# Mutating a minibinder against acyl carrier protein

The target is acyl carrier protein from Alphaproteobacteria.

Target sequence: MVDLRDRVSRVIAERFHVSSERITEIATLDDDLGATSIDRVEVVMSLEDEFKIDISDDQASRLHTVADVLACVMESVAKGRPTSANPPA

Starting binder: MRRFKRVLERALRAARRGEMGPQALVDVVEFQIDGIREAESVEQLRRRAEASLRFIGRASEALDPKNREILEELAERFLEAVEEKYRELSN

Predicted complex (target, then binder):
Amino acid sequence: MVDLRDRVSRVIAERFHVSSERITEIATLDDDLGATSIDRVEVVMSLEDEFKIDISDDQASRLHTVADVLACVMESVAKGRPTSANPPA
Amino acid sequence: MRRFKRVLERALRAARRGEMGPQALVDVVEFQIDGIREAESVEQLRRRAEASLRFIGRASEALDPKNREILEELAERFLEAVEEKYRELSN
Repeated sequence: MVDLRDRVSRVIAERFHVSSERITEIATLDDDLGATSIDRVEVVMSLEDEFKIDISDDQASRLHTVADVLACVMESVAKGRPTSANPPA
Repeated sequence: MRRFKRVLERALRAARRGEMGPQALVDVVEFQIDGIREAESVEQLRRRAEASLRFIGRASEALDPKNREILEELAERFLEAVEEKYRELSN
């Protein structure tokens, strides 16, 4: 979604101190955007706070590009929605 | 302070999983030093130093000998930063 993409880009721009124009989906977090190991940890934590989601260590370790981050957030937000609306037994 | 500890907790889990190389160790210790330099009181300094030293000790136990040696050298820089900040806050 456009709104979700804009929010993710803002979090990335703020944590990595880069202009939003550099945040393309193919951009790598470390090589293209200059993220250190700590920058990656901090952006993950900021995304968890922004979207009220949990990002596991395994998921975080696989975030190489901005597209990976977008997919992770989209999937995590979808899991958090009551779409499976299981009636309590 | 809570965010500081959360970052170190994720870093420790990475170290225990064998996922911390030399550059990641530098990054974590620089993060610890930054946290020391941002301390606004002796009490905050003590809390951040304690959390940082706890990470260093626990990570050292999980690291291979080469990375442990790197972490030990970085720890010396960390301790110097703590001492300098303590003097600053104590004036």

Every structure here, and every gain, loss or tie, is computed rather than measured.

## Step 1: Arg3Gln and Phe31Met

Here's my read on Arg3Gln with Phe31Met: probably a large loss in predicted affinity. Arg3, in the binder's first helix, forms a salt bridge with the target's Asp49 and hydrogen bonds to Ser46 and the Glu42 backbone. Phe31, in the second helix, rests against the target's Ile38. The variant gives up both a charge and an aromatic ring, and either could explain why it finds no reliable binding position.

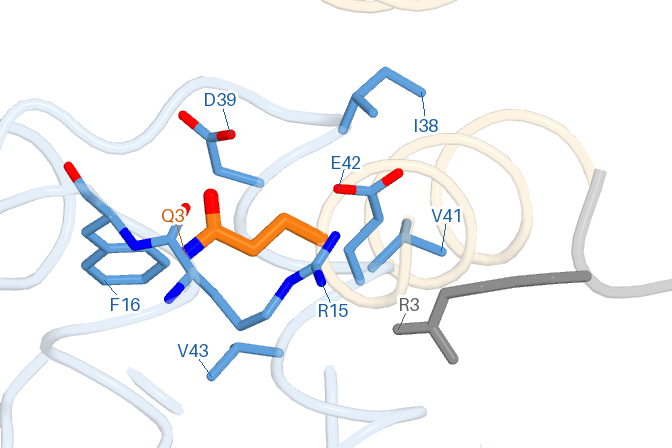
Arg3Gln overlaid on the parent pose near the target's Arg15, Val41 and Glu42, with the old side chain gray, the new one orange and target residues blue. In every panel, a dashed line is a polar contact in that particular model; the text counts only contacts that most of the models share.

## Step 2: Ala14Leu

The model suggests that Ala14Leu leaves affinity for the target higher than before. Alanine at this first-helix position makes no steady contact, while leucine just grazes the target's Val41. Meanwhile, the binder's Asp27 loses a hydrogen bond and its packing with the target's Ser37, so the contacts don't readily explain the gain. Leu14 joins the parent sequence, the best design so far.

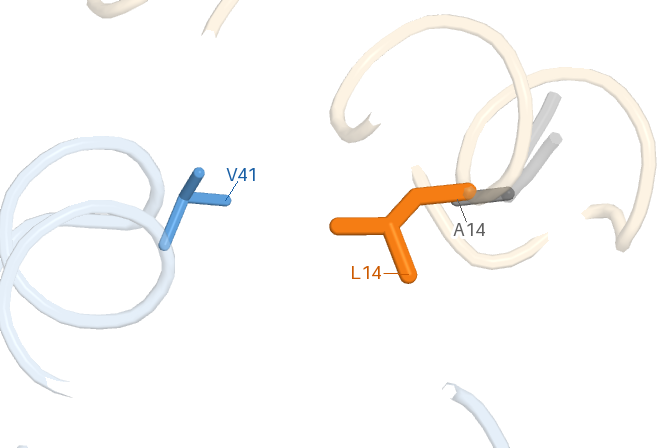
Ala14Leu beside the target's Val41.

## Step 3: Glu19Ser and Phe31Leu

The modeled complex suggests that Glu19Ser with Phe31Leu, versus the parent sequence, greatly loosens binding. Glu19 sits in a binder loop and only brushes the target's Ser61. Leucine keeps position 31 hydrophobic but lacks the broad ring that covers the target's Ile38. That seems the likelier cause, though the pair can't be separated.

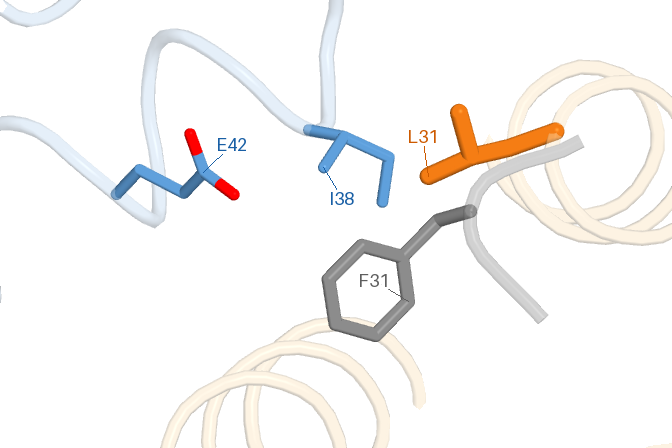
Phe31Leu with the target's Ile38 and Glu42.

## Step 4: Ala24Pro

With Ala24Pro in place, the binder is predicted to fall far behind the parent sequence. Ala24 lies early in the second helix, in faint contact with the target's Ser37. That contact seems too slight to explain the loss, but proline's rigid ring may fit poorly here or distort the helix.

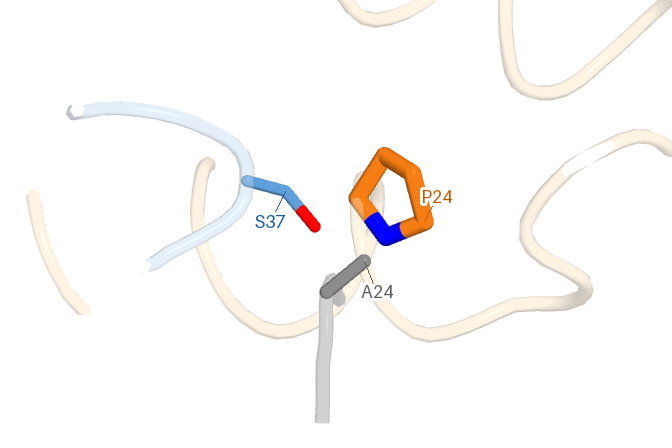
Ala24Pro next to the target's Ser37.

## Step 5: Arg6Tyr and Val7Glu

Following Arg6Tyr and Val7Glu, the complex is predicted to be much less stable. In the first helix, Arg6 forms salt bridges with the target's Glu48 and Asp49, while Val7 nestles against the target's Val41 and Met45. Tyrosine can't replace those charge pairs, and glutamate puts an acid against a hydrophobic patch. Either could do the damage.

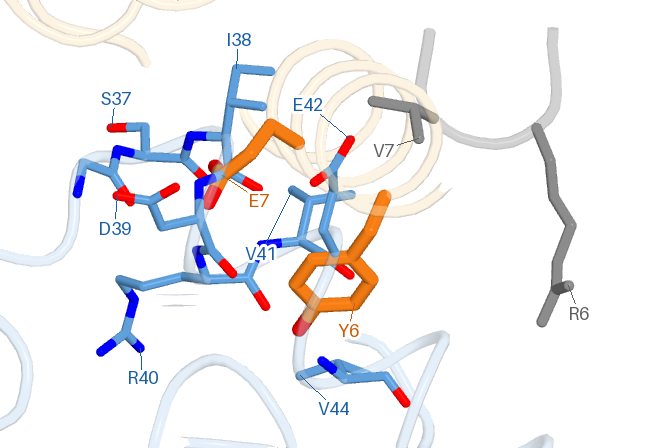
Arg6Tyr and Val7Glu superimposed on the parent pose near the target's Val41, Glu42 and Val44.

## Step 6: Phe31Tyr and Gly35Ala

What Phe31Tyr and Gly35Ala produce is tighter predicted binding. Tyrosine keeps the ring against the target's Ile38 and adds a hydroxyl. Neither glycine nor alanine at 35 touches the target steadily, but alanine generally favors helices and may firm up the second one. The binder's Asp27 also regains its packing against the target's Ser37. The credit can't be divided, and both mutations carry forward.

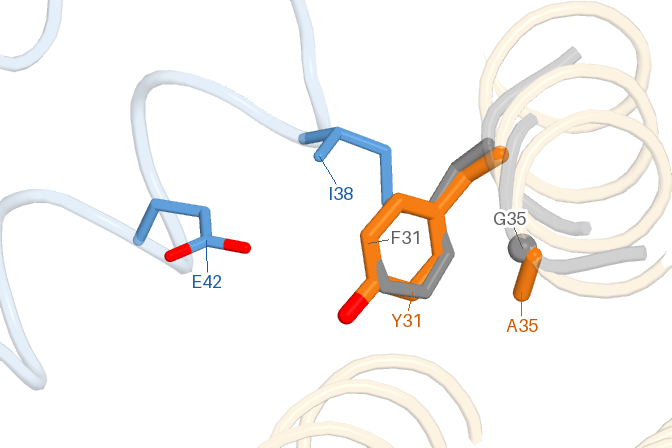
Phe31Tyr and Gly35Ala, shown with the target's Ile38 and Glu42.

## Step 7: Arg17Glu

My read on Arg17Glu is a steep drop in predicted affinity. Arg17, at the far end of the first helix, leans on the target's Asp57 and forms a salt bridge with Asp58. Glutamate can't supply the positive charge this acidic pair seems to want, and probably adds repulsion.

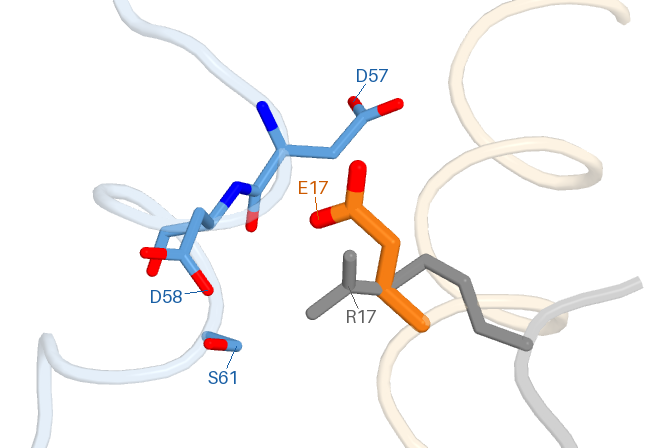
Arg17Glu overlaid on the parent pose by the target's Asp57, Asp58 and Ser61.

## Step 8: Arg10Gly and Val28Leu

The model suggests that Arg10Gly with Val28Leu leaves affinity far lower than before. Arg10, midway along the first helix, lies against the target's Val41, bridges to Glu48 and Asp57, and hydrogen bonds to the Ile55 backbone. Glycine has no side chain to do any of this. In the second helix, Val28 contacts the target's Ile38, where a larger leucine could also interfere.

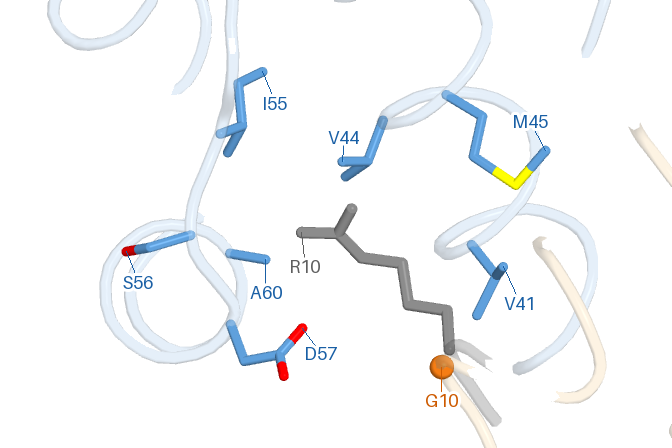
Arg10Gly superimposed on the parent pose near the target's Val41, Ile55 and Asp57.

## Step 9: Arg10Glu

The modeled complex suggests that Arg10Glu alone sharply loosens binding relative to the parent sequence. An acid now replaces the arginine that links the target's Glu48 and Asp57, and the binder no longer docks convincingly. Like glycine, glutamate offers neither the positive charge nor the hydrogen bond donors this site appears to need.

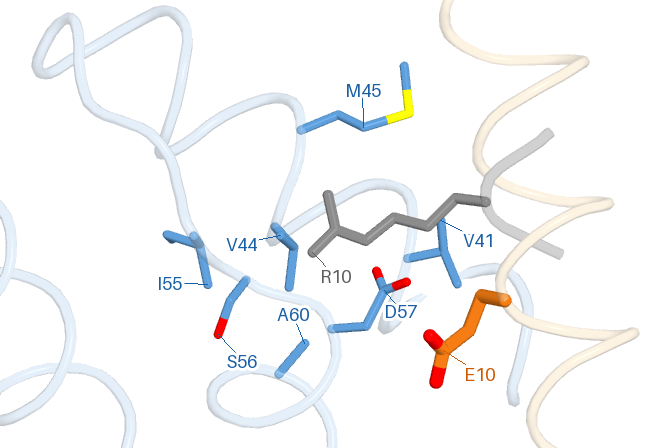
Arg10Glu with the target's Val41, Ile55 and Asp57.

## Step 10: Ala24Leu

With Ala24Leu in place, the modeled binder appears to underperform the parent sequence by a wide margin. Leucine is comfortable in helices, so backbone strain is an unlikely explanation for both this result and the proline one. More plausibly, the spot beside the target's Ser37 has little room for anything bigger than alanine.

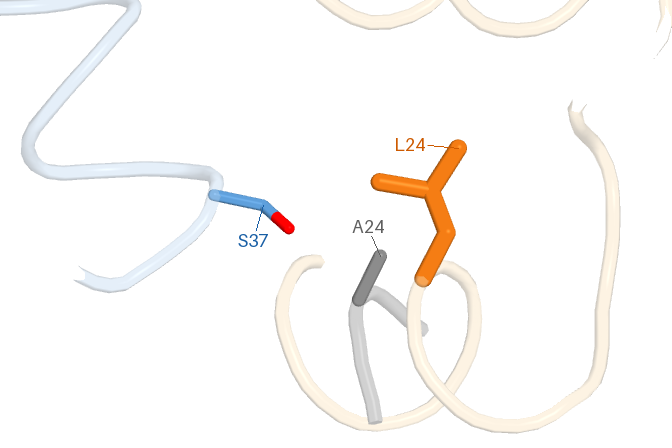
Ala24Leu next to the target's Ser37.

## Step 11: Arg17Trp and Glu19Asp

Following Arg17Trp and Glu19Asp, the computed complex is far less stable. Tryptophan offers plenty of surface but can't form arginine's salt bridge to the target's Asp58. Aspartate merely shortens the loop residue near the target's Ser61. Given step 7, I suspect the lost arginine, although the loop mutation may contribute.

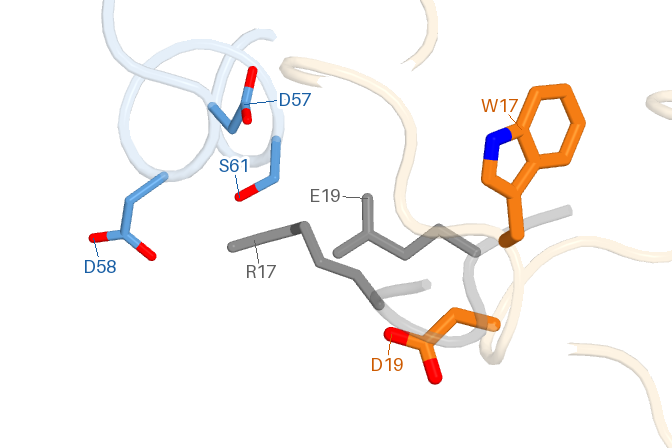
Arg17Trp and Glu19Asp overlaid on the parent pose near the target's Asp57, Asp58 and Ser61.

## Step 12: Arg3Lys and Tyr31Lys

What Arg3Lys and Tyr31Lys yield is much weaker predicted binding. In this parent sequence, Arg3 bridges to the target's Glu42 and Asp49 and lies along Met45. Lysine keeps the charge but lacks arginine's wide fan of hydrogen bond donors. At 31, it replaces the ring on the target's Ile38 with a flexible, charged chain. Either change could be responsible.

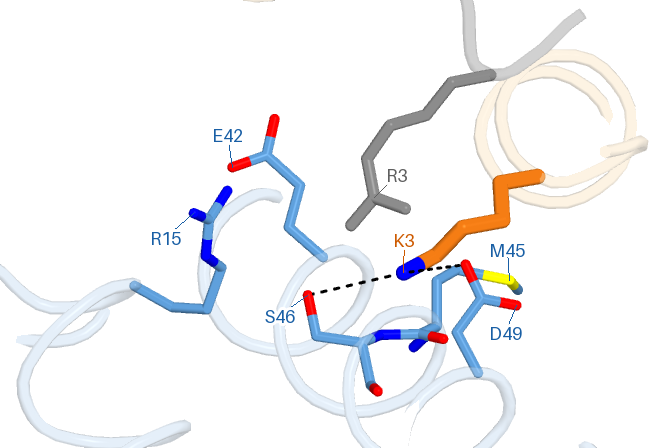
Arg3Lys among the target's Glu42, Met45, Ser46 and Asp49.

## Step 13: Arg13Gln and Tyr31Pro

I read Arg13Gln with Tyr31Pro as a probable large loss in modeled affinity. Arg13, in the first helix, rests on the target's Asp57 and forms a salt bridge with it, which neutral glutamine can't do. Proline removes the aromatic cover from the target's Ile38 and may kink the binder's second helix. The pairing leaves Arg13's own importance unsettled.

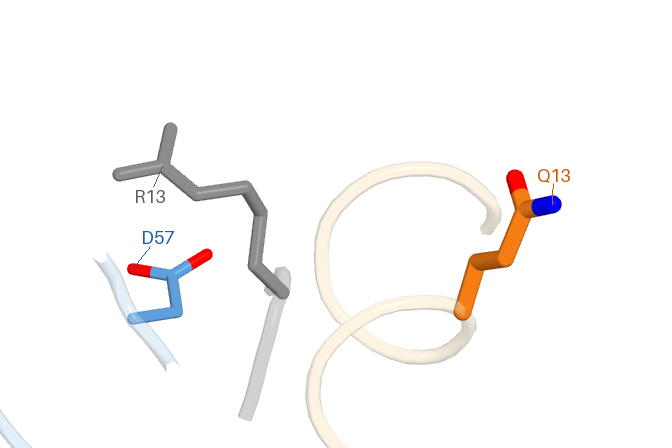
Arg13Gln superimposed on the parent pose beside the target's Asp57.

## Step 14: Ala11Met and Asp27Glu

The model suggests that Ala11Met with Asp27Glu raises affinity for the target. Ala11 makes no steady contact, but methionine reaches from the first helix to the target's Ser37, Ile38 and Val41, apparently filling a largely hydrophobic gap. In the second helix, the longer Glu27 keeps aspartate's hydrogen bond to the target's Ser37 backbone, adds one to its side chain, and shifts its packing from Ser37 to Thr36. Either or both may help, and both enter the parent sequence.

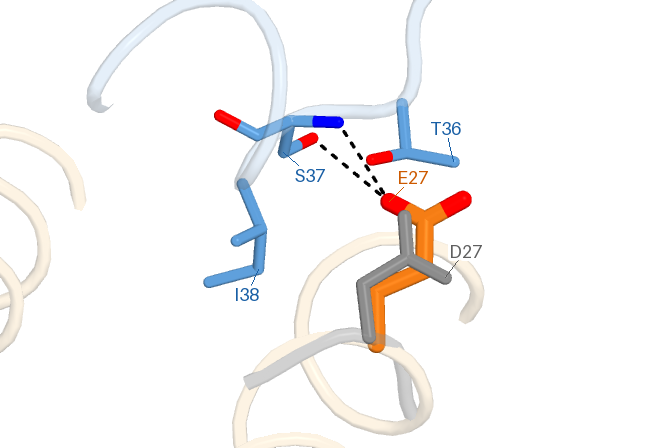
Asp27Glu with the target's Thr36, Ser37 and Ile38.

## Step 15: Met11Leu and Arg17Tyr

The modeled complex suggests that Met11Leu with Arg17Tyr binds far more loosely than the parent sequence. Branched leucine may fit less well than flexible methionine against the target's Ser37, Ile38 and Val41. But tyrosine also removes the salt bridge to the target's Asp58, and earlier variants lacking Arg17 fare just as poorly, so leucine may be harmless.

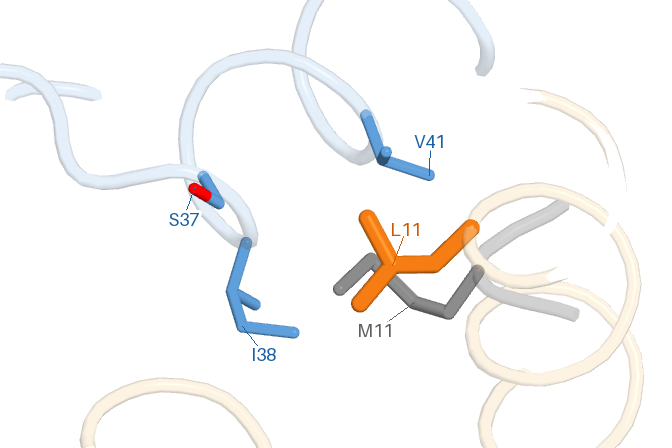
Met11Leu facing the target's Ser37, Ile38 and Val41.

## Step 16: Met11Pro and Glu19Arg

With Met11Pro and Glu19Arg in place, the binder is expected to trail far behind the parent sequence. Proline lacks methionine's reach toward the target's Ile38 and Val41, and probably disrupts the helix carrying the binder's interface arginines. The charge reversal in the loop near the target's Ser61 can't be judged separately.

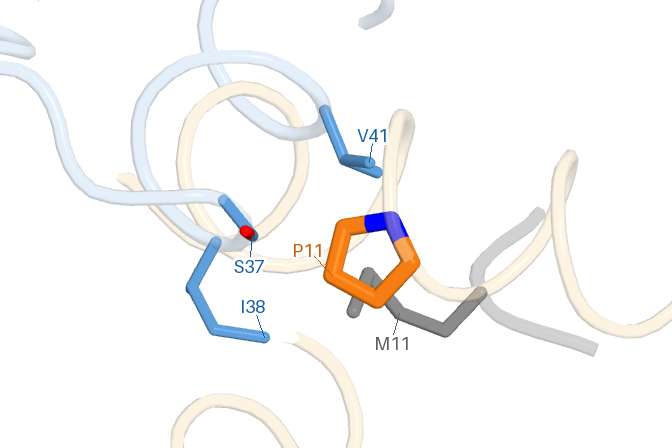
Met11Pro overlaid on the parent pose near the target's Ser37, Ile38 and Val41.

## The final design

The best design comes from step 14 and carries Ala11Met, Ala14Leu, Asp27Glu, Phe31Tyr and Gly35Ala. It is predicted to bind far better than the start, with a confidently modeled interface in which Tyr31 also hydrogen bonds to the target's Glu42.

Final binder: MRRFKRVLERMLRLARRGEMGPQALVEVVEYQIDAIREAESVEQLRRRAEASLRFIGRASEALDPKNREILEELAERFLEAVEEKYRELSN

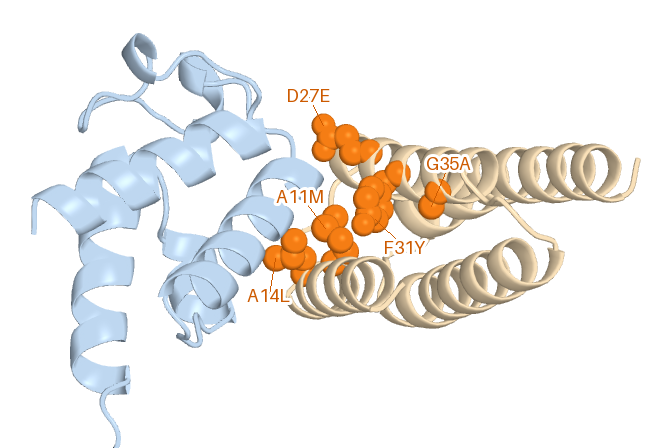
The final complex, with the target pale blue, the binder pale orange and the side chains that differ from the start as orange spheres.

## What this target wants

The predictions favor a row of arginines at binder positions 3, 6, 10, 13 and 17, facing the target's acidic Glu48, Asp49, Asp57 and Asp58. The case is clearest at 10 and 17, where single charge reversals are very costly.

They also favor hydrophobic cover for the target's Ile38, Val41 and Met45, supplied by the binder's Val7, Met11, Val28 and an aromatic ring at 31. Near the target's Thr36 and Ser37, glutamate at binder position 27 provides hydrogen bonds, while 24 seems best kept small. Leucine at 14 helps despite little contact, and alanine at 35 may support the helix.

The models argue against acids facing the target's acidic or hydrophobic patches, prolines in the interface helices, bulk at 24, and giving up the arginines or the ring at 31.